Student: The target is a bacterial cold shock domain-containing protein: MSDRLNGIVKWFSNAKGYGFIQPDEGDDVFVHHADIEMDGYRTLTEGEAVTFELVDNGTKGPRAQAVRRA

The starting nanobody, numbered sequentially, is: QVQLVESGGGLVQAGGSLRLSCAASERTLSFGAMGWFRQAPGKEREFVAAIYVGYGVTDYADSVKGRFTISRDNNKNTISLQMNSLKPEDTAVYYCAATRTTPRSFEAADFDHWGQGTQVTVSS

Backbone model:
């Protein structure tokens, strides 16, 4: 079961194609540009509020999927 | 009380290879990122390579891309740096470093824990 969580974009690099989200609670969450849901170029801005599905399968750090601007 | 201990340095001829290792005194997964910096005499410490240890994502300085590979072994609490096609300009003291954060870029100021360094000397 996926949790839908709130967070703030910690940073996102267009050049690298990834970044990190700081959720309201817990460790930073990795986000790849491919998991950002928006029209056009998939990117995020530092400080931006987002919602996302948390995926944490225990072998890697938490990852974000279905990331949307709040 | 975090301790980082580098090993694997030494003297090698140009074109040769070395593998550096860094052992951490606690689980590497307790850090956001770990990496390698180097300092040649009379120069500032410069970034070489880093890995977001829990996520397996790596980054490299332009001067070493394609020649150096950073890796992790979370079971042994180590990171390693495979250095191939070594050049005299790679001569430096190599430092292992760690931070509990996930920094955007890898500046020395972003790292809180440092090893003692291991000398790498590349002769022509």
């Amino acid at each position: 079961m996926s949790d839908r969580l709130n967070g703030i974009v910690k940073w996102f690099s267009n050049a690298k194609g990834y970044g990190f989200i700081q959720p309201d609670e817990g460790d930073d969450v990795f986000v790849h540009h491919a998991d950002i849901e928006m029209d056009g170029y998939r990117t995020l801005t530092e400080g931006e509020a987002v919602t996302f599905e948390l995926v944490d399968n225990g072998t890697k750090g938490p990852r974000a999927q279905a990331v949307r601007r709040a | 009380q975090v301790q980082l201990v580098e090993s694997g340095g030494g003297l090698v001829q140009a074109g040769g290879s070395l593998r550096l290792s860094c052992a951490a005194s606690e689980r590497t997964l307790s850090f956001g990122a770990m990496g390698w910096f180097r300092q040649a005499p009379g120069k500032e410490r410069e970034f070489v390579a880093a890995i977001y240890v829990g996520y397996g994502v790596t980054d490299y300085a332009d001067s070493v891309k394609g020649r150096f590979t950073i890796s992790r072994d979370n079971n042994k609490n180590t990171i390693s740096l495979q250095m191939n096609s070594l050049k005299p300009e790679d001569t430096a003291v190599y430092y292992c470093a760690a931070t509990r954060t996930t920094p955007r870029s890898f500046e020395a100021a972003d790292f809180d824990h440092w090893g003692q360094g291991t000398q790498v000397t590349v002769s022509s």

Tutor: All structures and binding effects here are predicted rather than measured.

Student: What does Thr58Val + Thr102Ser do to the nanobody?

Tutor: Predicted affinity is lower. In CDR3, Ser102 keeps the backbone hydrogen bond to the target's Trp11 but loses threonine's bonds to Lys10 and Asp28. Position 58, in CDR2, hardly meets the target, so the serine is the likelier cause.

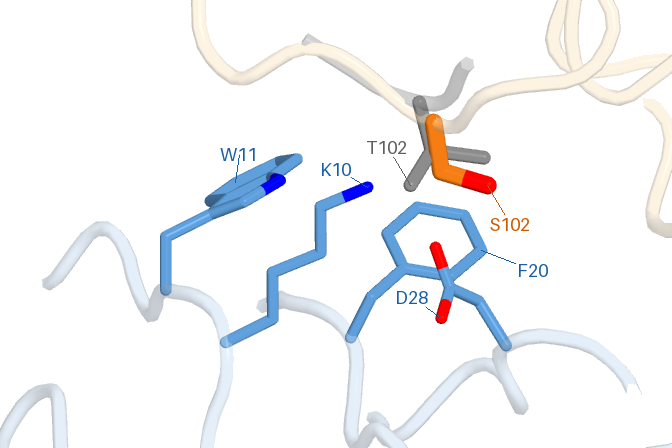
Thr102Ser beside target Lys10, Trp11, Phe20 and Asp28, with the old side chain gray, the new orange and target residues blue. Dashes in these pictures mark polar contacts in a single prediction; the description keeps to bonds found in a majority of the models.

Student: What about Gly54Arg + Phe106Leu?

Tutor: The calculation favors it, and it becomes the working design. Gly54 in CDR2 offered only a backbone hydrogen bond to target Gly61; arginine reaches the acidic Asp27 and forms a salt bridge, plausibly the gain. CDR3 position 106 merely grazes target Lys16 either way.

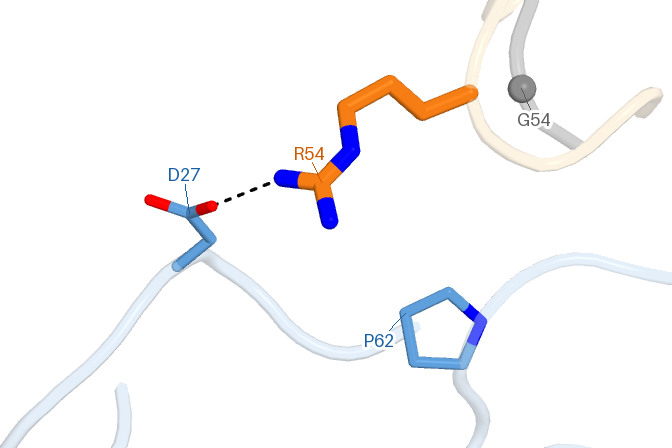
Gly54Arg with target Asp27 and Pro62.

Student: And Tyr55Trp + Arg104Lys?

Tutor: Predicted affinity is higher, so both substitutions join the working design. Trp55 keeps tyrosine's packing against target Phe20, Phe30 and Pro62, adds Gly61, and hydrogen-bonds to the backbone of Pro62 instead of Asp28. Its larger ring may cover this aromatic patch better. Lys104 retains arginine's contacts with target Trp11, Phe12 and Lys16 and adds Ser13. Either could contribute.

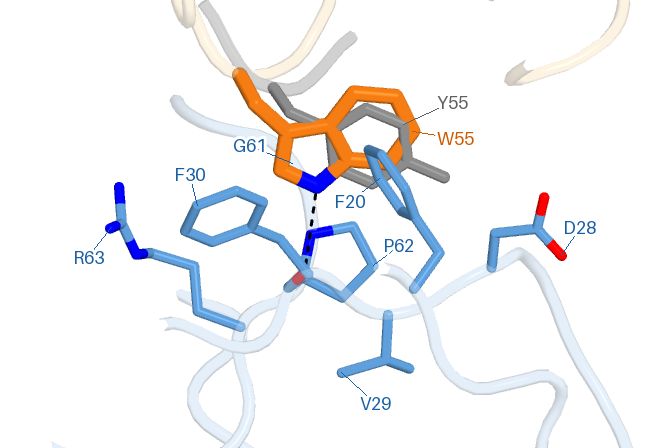
Tyr55Trp among target Phe20, Asp28, Phe30, Gly61 and Pro62.

Student: How does Lys104Leu + Leu106Gln fare?

Tutor: It is predicted to be severely damaging, with no reliable pose. Lys104 lay against target Trp11 and hydrogen-bonded to Phe12's backbone. Leucine's side chain cannot donate that bond, which may matter, but the new contacts are unknown.

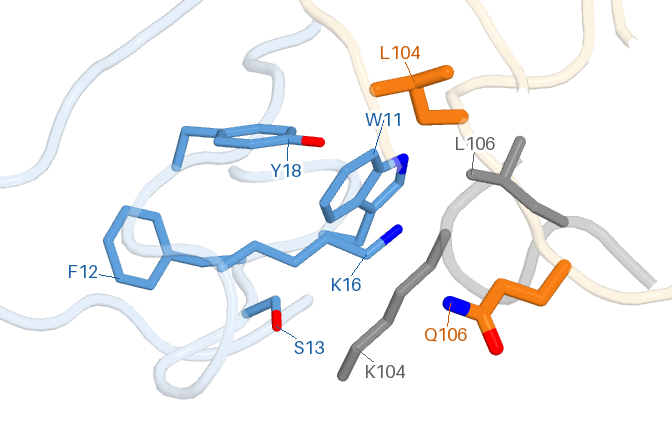
Lys104Leu + Leu106Gln laid onto the earlier pose, near target Trp11, Phe12 and Lys16.

Student: What happens with Asp59Tyr + Thr102Ser?

Tutor: The calculation strongly disfavors it. Asp59 in CDR2 formed a salt bridge with target Lys16, whereas neutral tyrosine only rests against it. Ser102 again lacks the bonds to target Lys10 and Asp28, so polar contacts disappear in both loops.

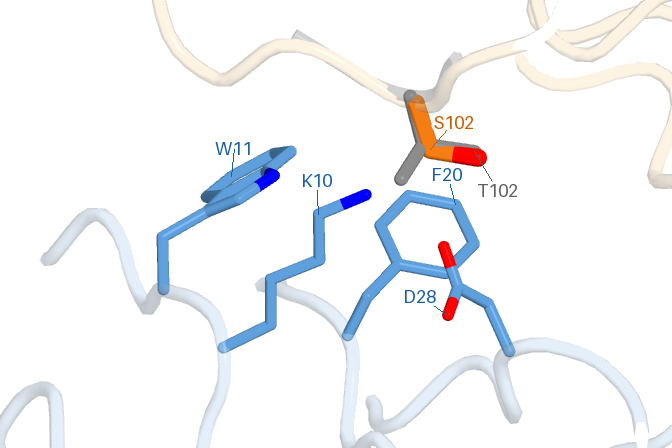
Thr102Ser with target Lys10, Trp11, Phe20 and Asp28.

Student: Suppose we make Tyr52Phe + Trp55Phe?

Tutor: By the model, that is much less likely to bind. Phe52 in CDR2 still meets target Trp11, Tyr18 and Phe20, but Phe55 has no ring NH to bond to Pro62's backbone. The nanobody's Arg54 also loses its salt bridge, and its Lys104 the backbone bond to target Lys16, suggesting a wider disturbance.

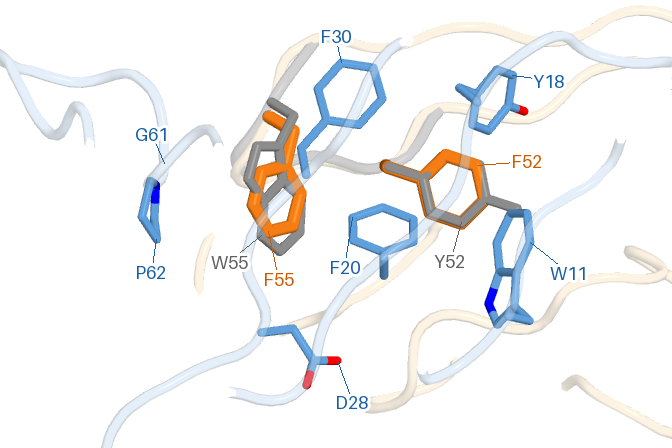
Tyr52Phe + Trp55Phe against target Trp11, Tyr18, Phe20, Phe30 and Pro62.

Student: And Tyr52Thr + Leu106Asp?

Tutor: Predicted affinity falls. Tyrosine spanned target Trp11, Tyr18 and Phe20, while the small threonine reaches only Phe20. Asp106 gains a salt bridge to target Lys16, apparently too little to compensate.

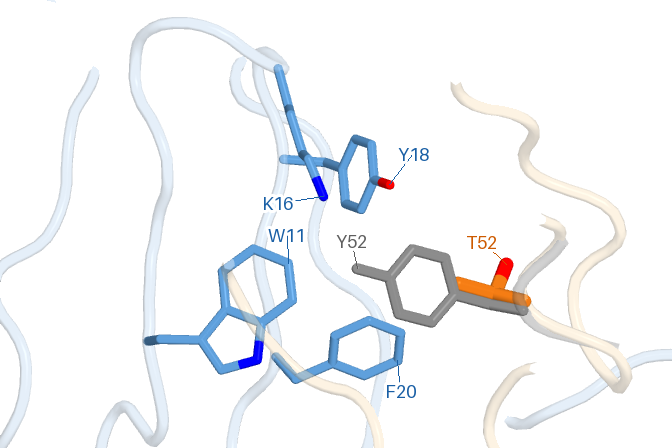
Tyr52Thr near target Trp11, Tyr18 and Phe20.

Student: What follows from Arg54His + Thr102Ile?

Tutor: It is predicted to be tolerated, with about the same affinity, so the working design stands. His54 loses the bridge to target Asp27 but keeps a backbone bond to Gly61 and leans against it. Ile102 gives up the bonds to target Lys10 and Asp28 while packing against Trp11, Phe20 and Asp28. Added packing may offset the polar losses, which a small serine at 102 could hardly do.

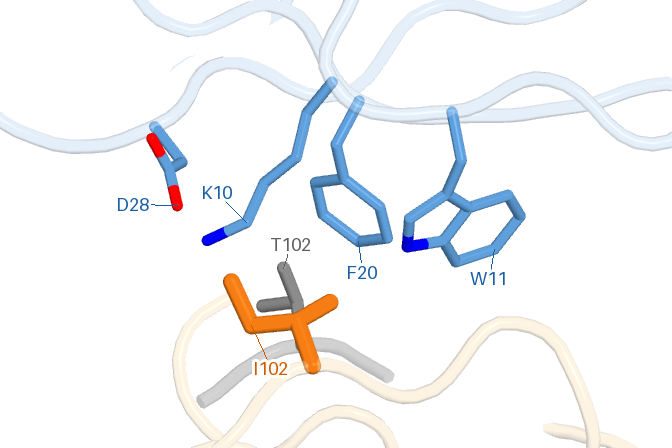
Thr102Ile among target Lys10, Trp11, Phe20 and Asp28.

Student: How about Arg54Tyr + Trp55Lys?

Tutor: The calculation heavily disfavors this pair and finds no dependable pose. It removes the charge facing target Asp27 and swaps the broad ring on Phe20 and Phe30 for a flexible, charged chain, probably a poor match for that nonpolar surface.

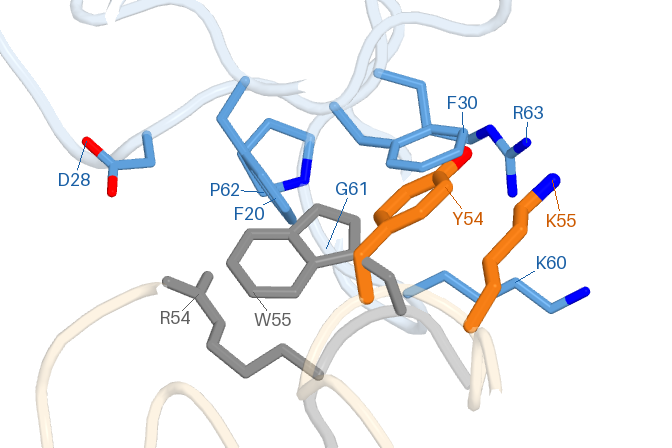
Arg54Tyr + Trp55Lys laid onto the earlier pose, near target Phe20, Phe30, Gly61 and Pro62.

Student: What does Tyr52Phe + Pro103Ser give?

Tutor: Lower predicted affinity, which the contacts do not clearly explain. Phe52 keeps tyrosine's partners, and CDR3 position 103 only brushes target Trp11 either way, though the nanobody's Trp55 shifts its packing from target Pro62 toward Asp28. Losing the hydroxyl or proline's rigidity could matter.

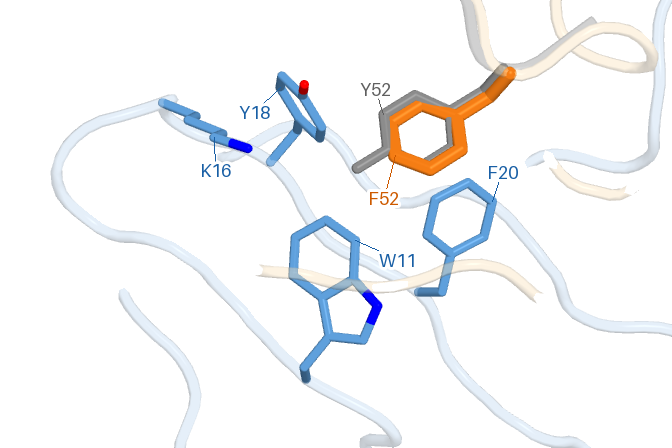
Tyr52Phe beside target Trp11, Tyr18 and Phe20.

Student: And Arg54Tyr + Asp59Gly?

Tutor: That design is less likely to bind, by the model. Tyr54 lies along target Asp27, Lys60, Gly61 and Pro62, but the salt bridges to Asp27 and Lys16 are both gone, and Gly59 makes no lasting contact. Since Tyr54 permits a pose here, Lys55 looks the likelier reason for the earlier missing one.

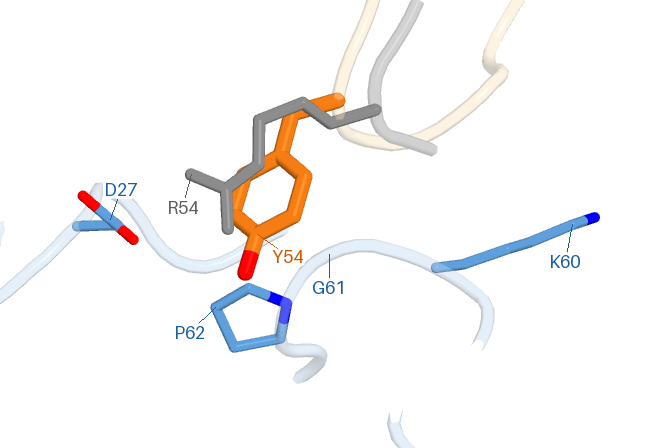
Arg54Tyr with target Asp27, Lys60, Gly61 and Pro62.

Student: What is the effect of Pro103Val + Lys104Tyr?

Tutor: It is predicted to be damaging. Val103 has no stable contact. Tyr104 stays on target Trp11 but turns toward Lys10, Phe20 and Asp28, abandoning lysine's bonds to Phe12 and Lys16. The nanobody's Tyr52 loses target Trp11, and its Thr102 the bond to Lys10, so the ring may displace its neighbors.

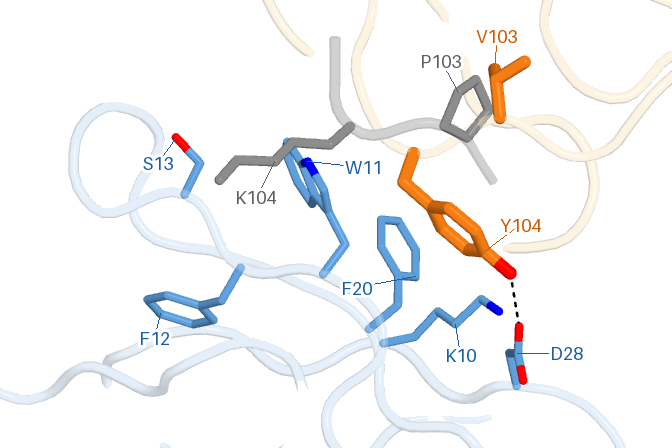
Pro103Val + Lys104Tyr near target Lys10, Trp11, Phe12, Phe20 and Asp28.

Student: What about Pro103Asn + Leu106Arg?

Tutor: Predicted affinity is far lower, and no trustworthy pose emerges. Both original residues had only marginal contacts, which cannot explain this. Proline may hold CDR3 in shape, or Arg106 may repel target Lys16.

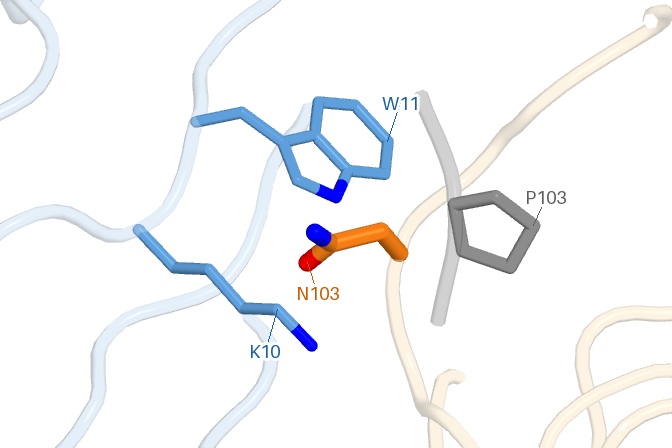
Pro103Asn laid onto the earlier pose, near target Lys10 and Trp11.

Student: How does Tyr52His + Asp59Leu compare?

Tutor: It is strongly disfavored by the calculation. His52 hydrogen-bonds to target Tyr18 and still touches Phe20, but no longer reaches Trp11. Leu59 packs against target Lys16 and Tyr18 without pairing with the charge. The new contacts seem poor replacements.

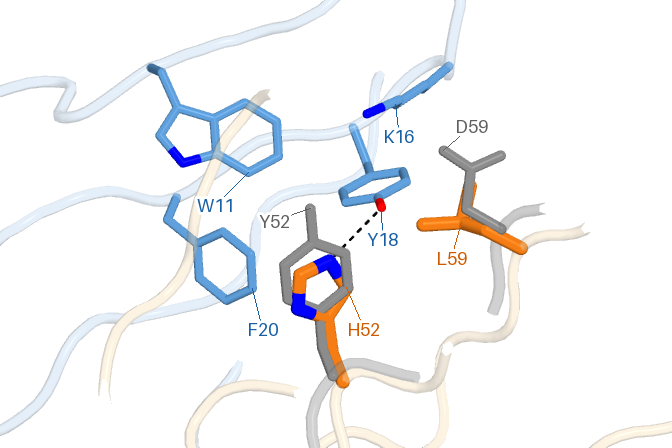
Tyr52His + Asp59Leu with target Trp11, Lys16, Tyr18 and Phe20.

Student: And Tyr52Arg + Trp55Leu?

Tutor: The model makes binding far less likely and settles on no credible pose. Both rings that covered target Trp11, Tyr18, Phe20 and Phe30 are removed. Charged arginine and smaller leucine presumably cannot reproduce their flat packing.

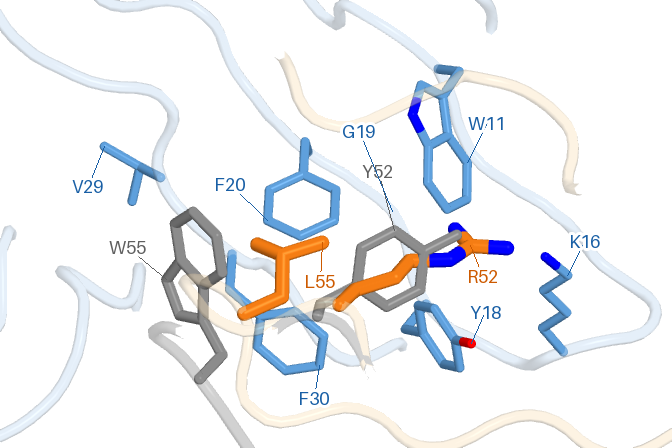
Tyr52Arg + Trp55Leu laid onto the earlier pose, near target Trp11, Tyr18, Phe20 and Phe30.

Student: What does Tyr52His + Val57Ala do?

Tutor: It is predicted to be very damaging. His52 again bonds to target Tyr18 and misses Trp11. Ala57 in CDR2 keeps valine's partners, target Tyr18 and Phe30, with less nonpolar surface. Both substitutions probably thin the cover over the aromatic patch.

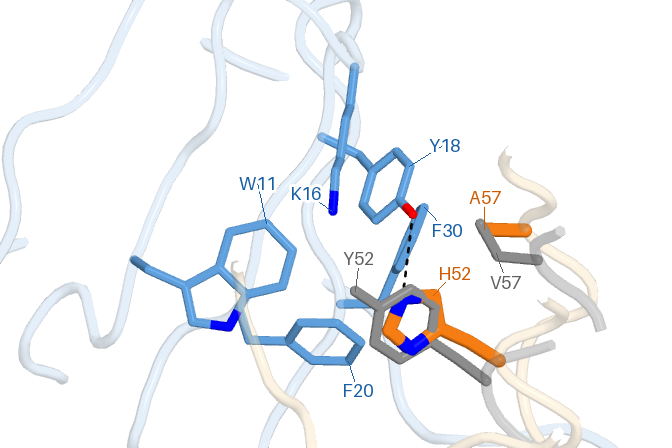
Tyr52His + Val57Ala against target Trp11, Tyr18, Phe20 and Phe30.

Student: Which design is best overall?

Tutor: The one carrying Gly54Arg + Tyr55Trp + Arg104Lys + Phe106Leu. Its predicted affinity is far higher than the starting nanobody's, and its interface is modelled with confidence: QVQLVESGGGLVQAGGSLRLSCAASERTLSFGAMGWFRQAPGKEREFVAAIYVRWGVTDYADSVKGRFTISRDNNKNTISLQMNSLKPEDTAVYYCAATRTTPKSLEAADFDHWGQGTQVTVSS

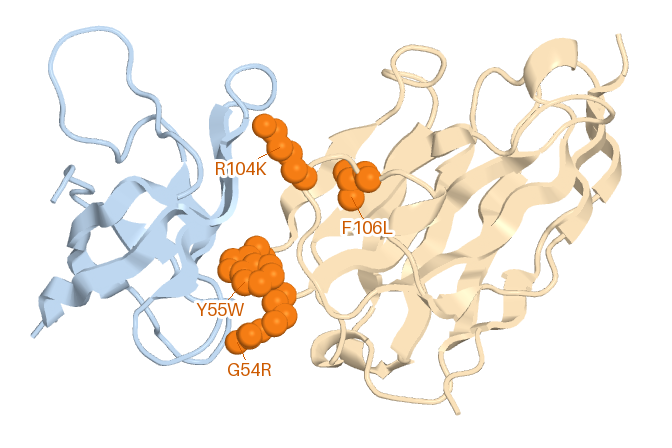
The final complex, target pale blue and nanobody pale orange, with side chains changed from the start as orange spheres.

Student: So what does this target want from a binder?

Tutor: The predictions favor covering its Trp11, Tyr18, Phe20 and Phe30 with large rings, the nanobody's Tyr52 and Trp55, supported by Val57. Around that patch they favor complementary charges: Asp59 for target Lys16, and Arg54 for target Asp27, though that bridge appears replaceable. In CDR3 they favor a branched residue at 102, threonine or perhaps isoleucine, proline at 103, and a long hydrogen-bond donor such as lysine at 104, reaching across target Trp11 to Phe12's backbone.

They disfavor designs with smaller or charged residues at 52 and 55, a neutral residue at 59, serine at 102, or leucine or tyrosine at 104. Because the substitutions came in pairs, each single-position preference remains an inference.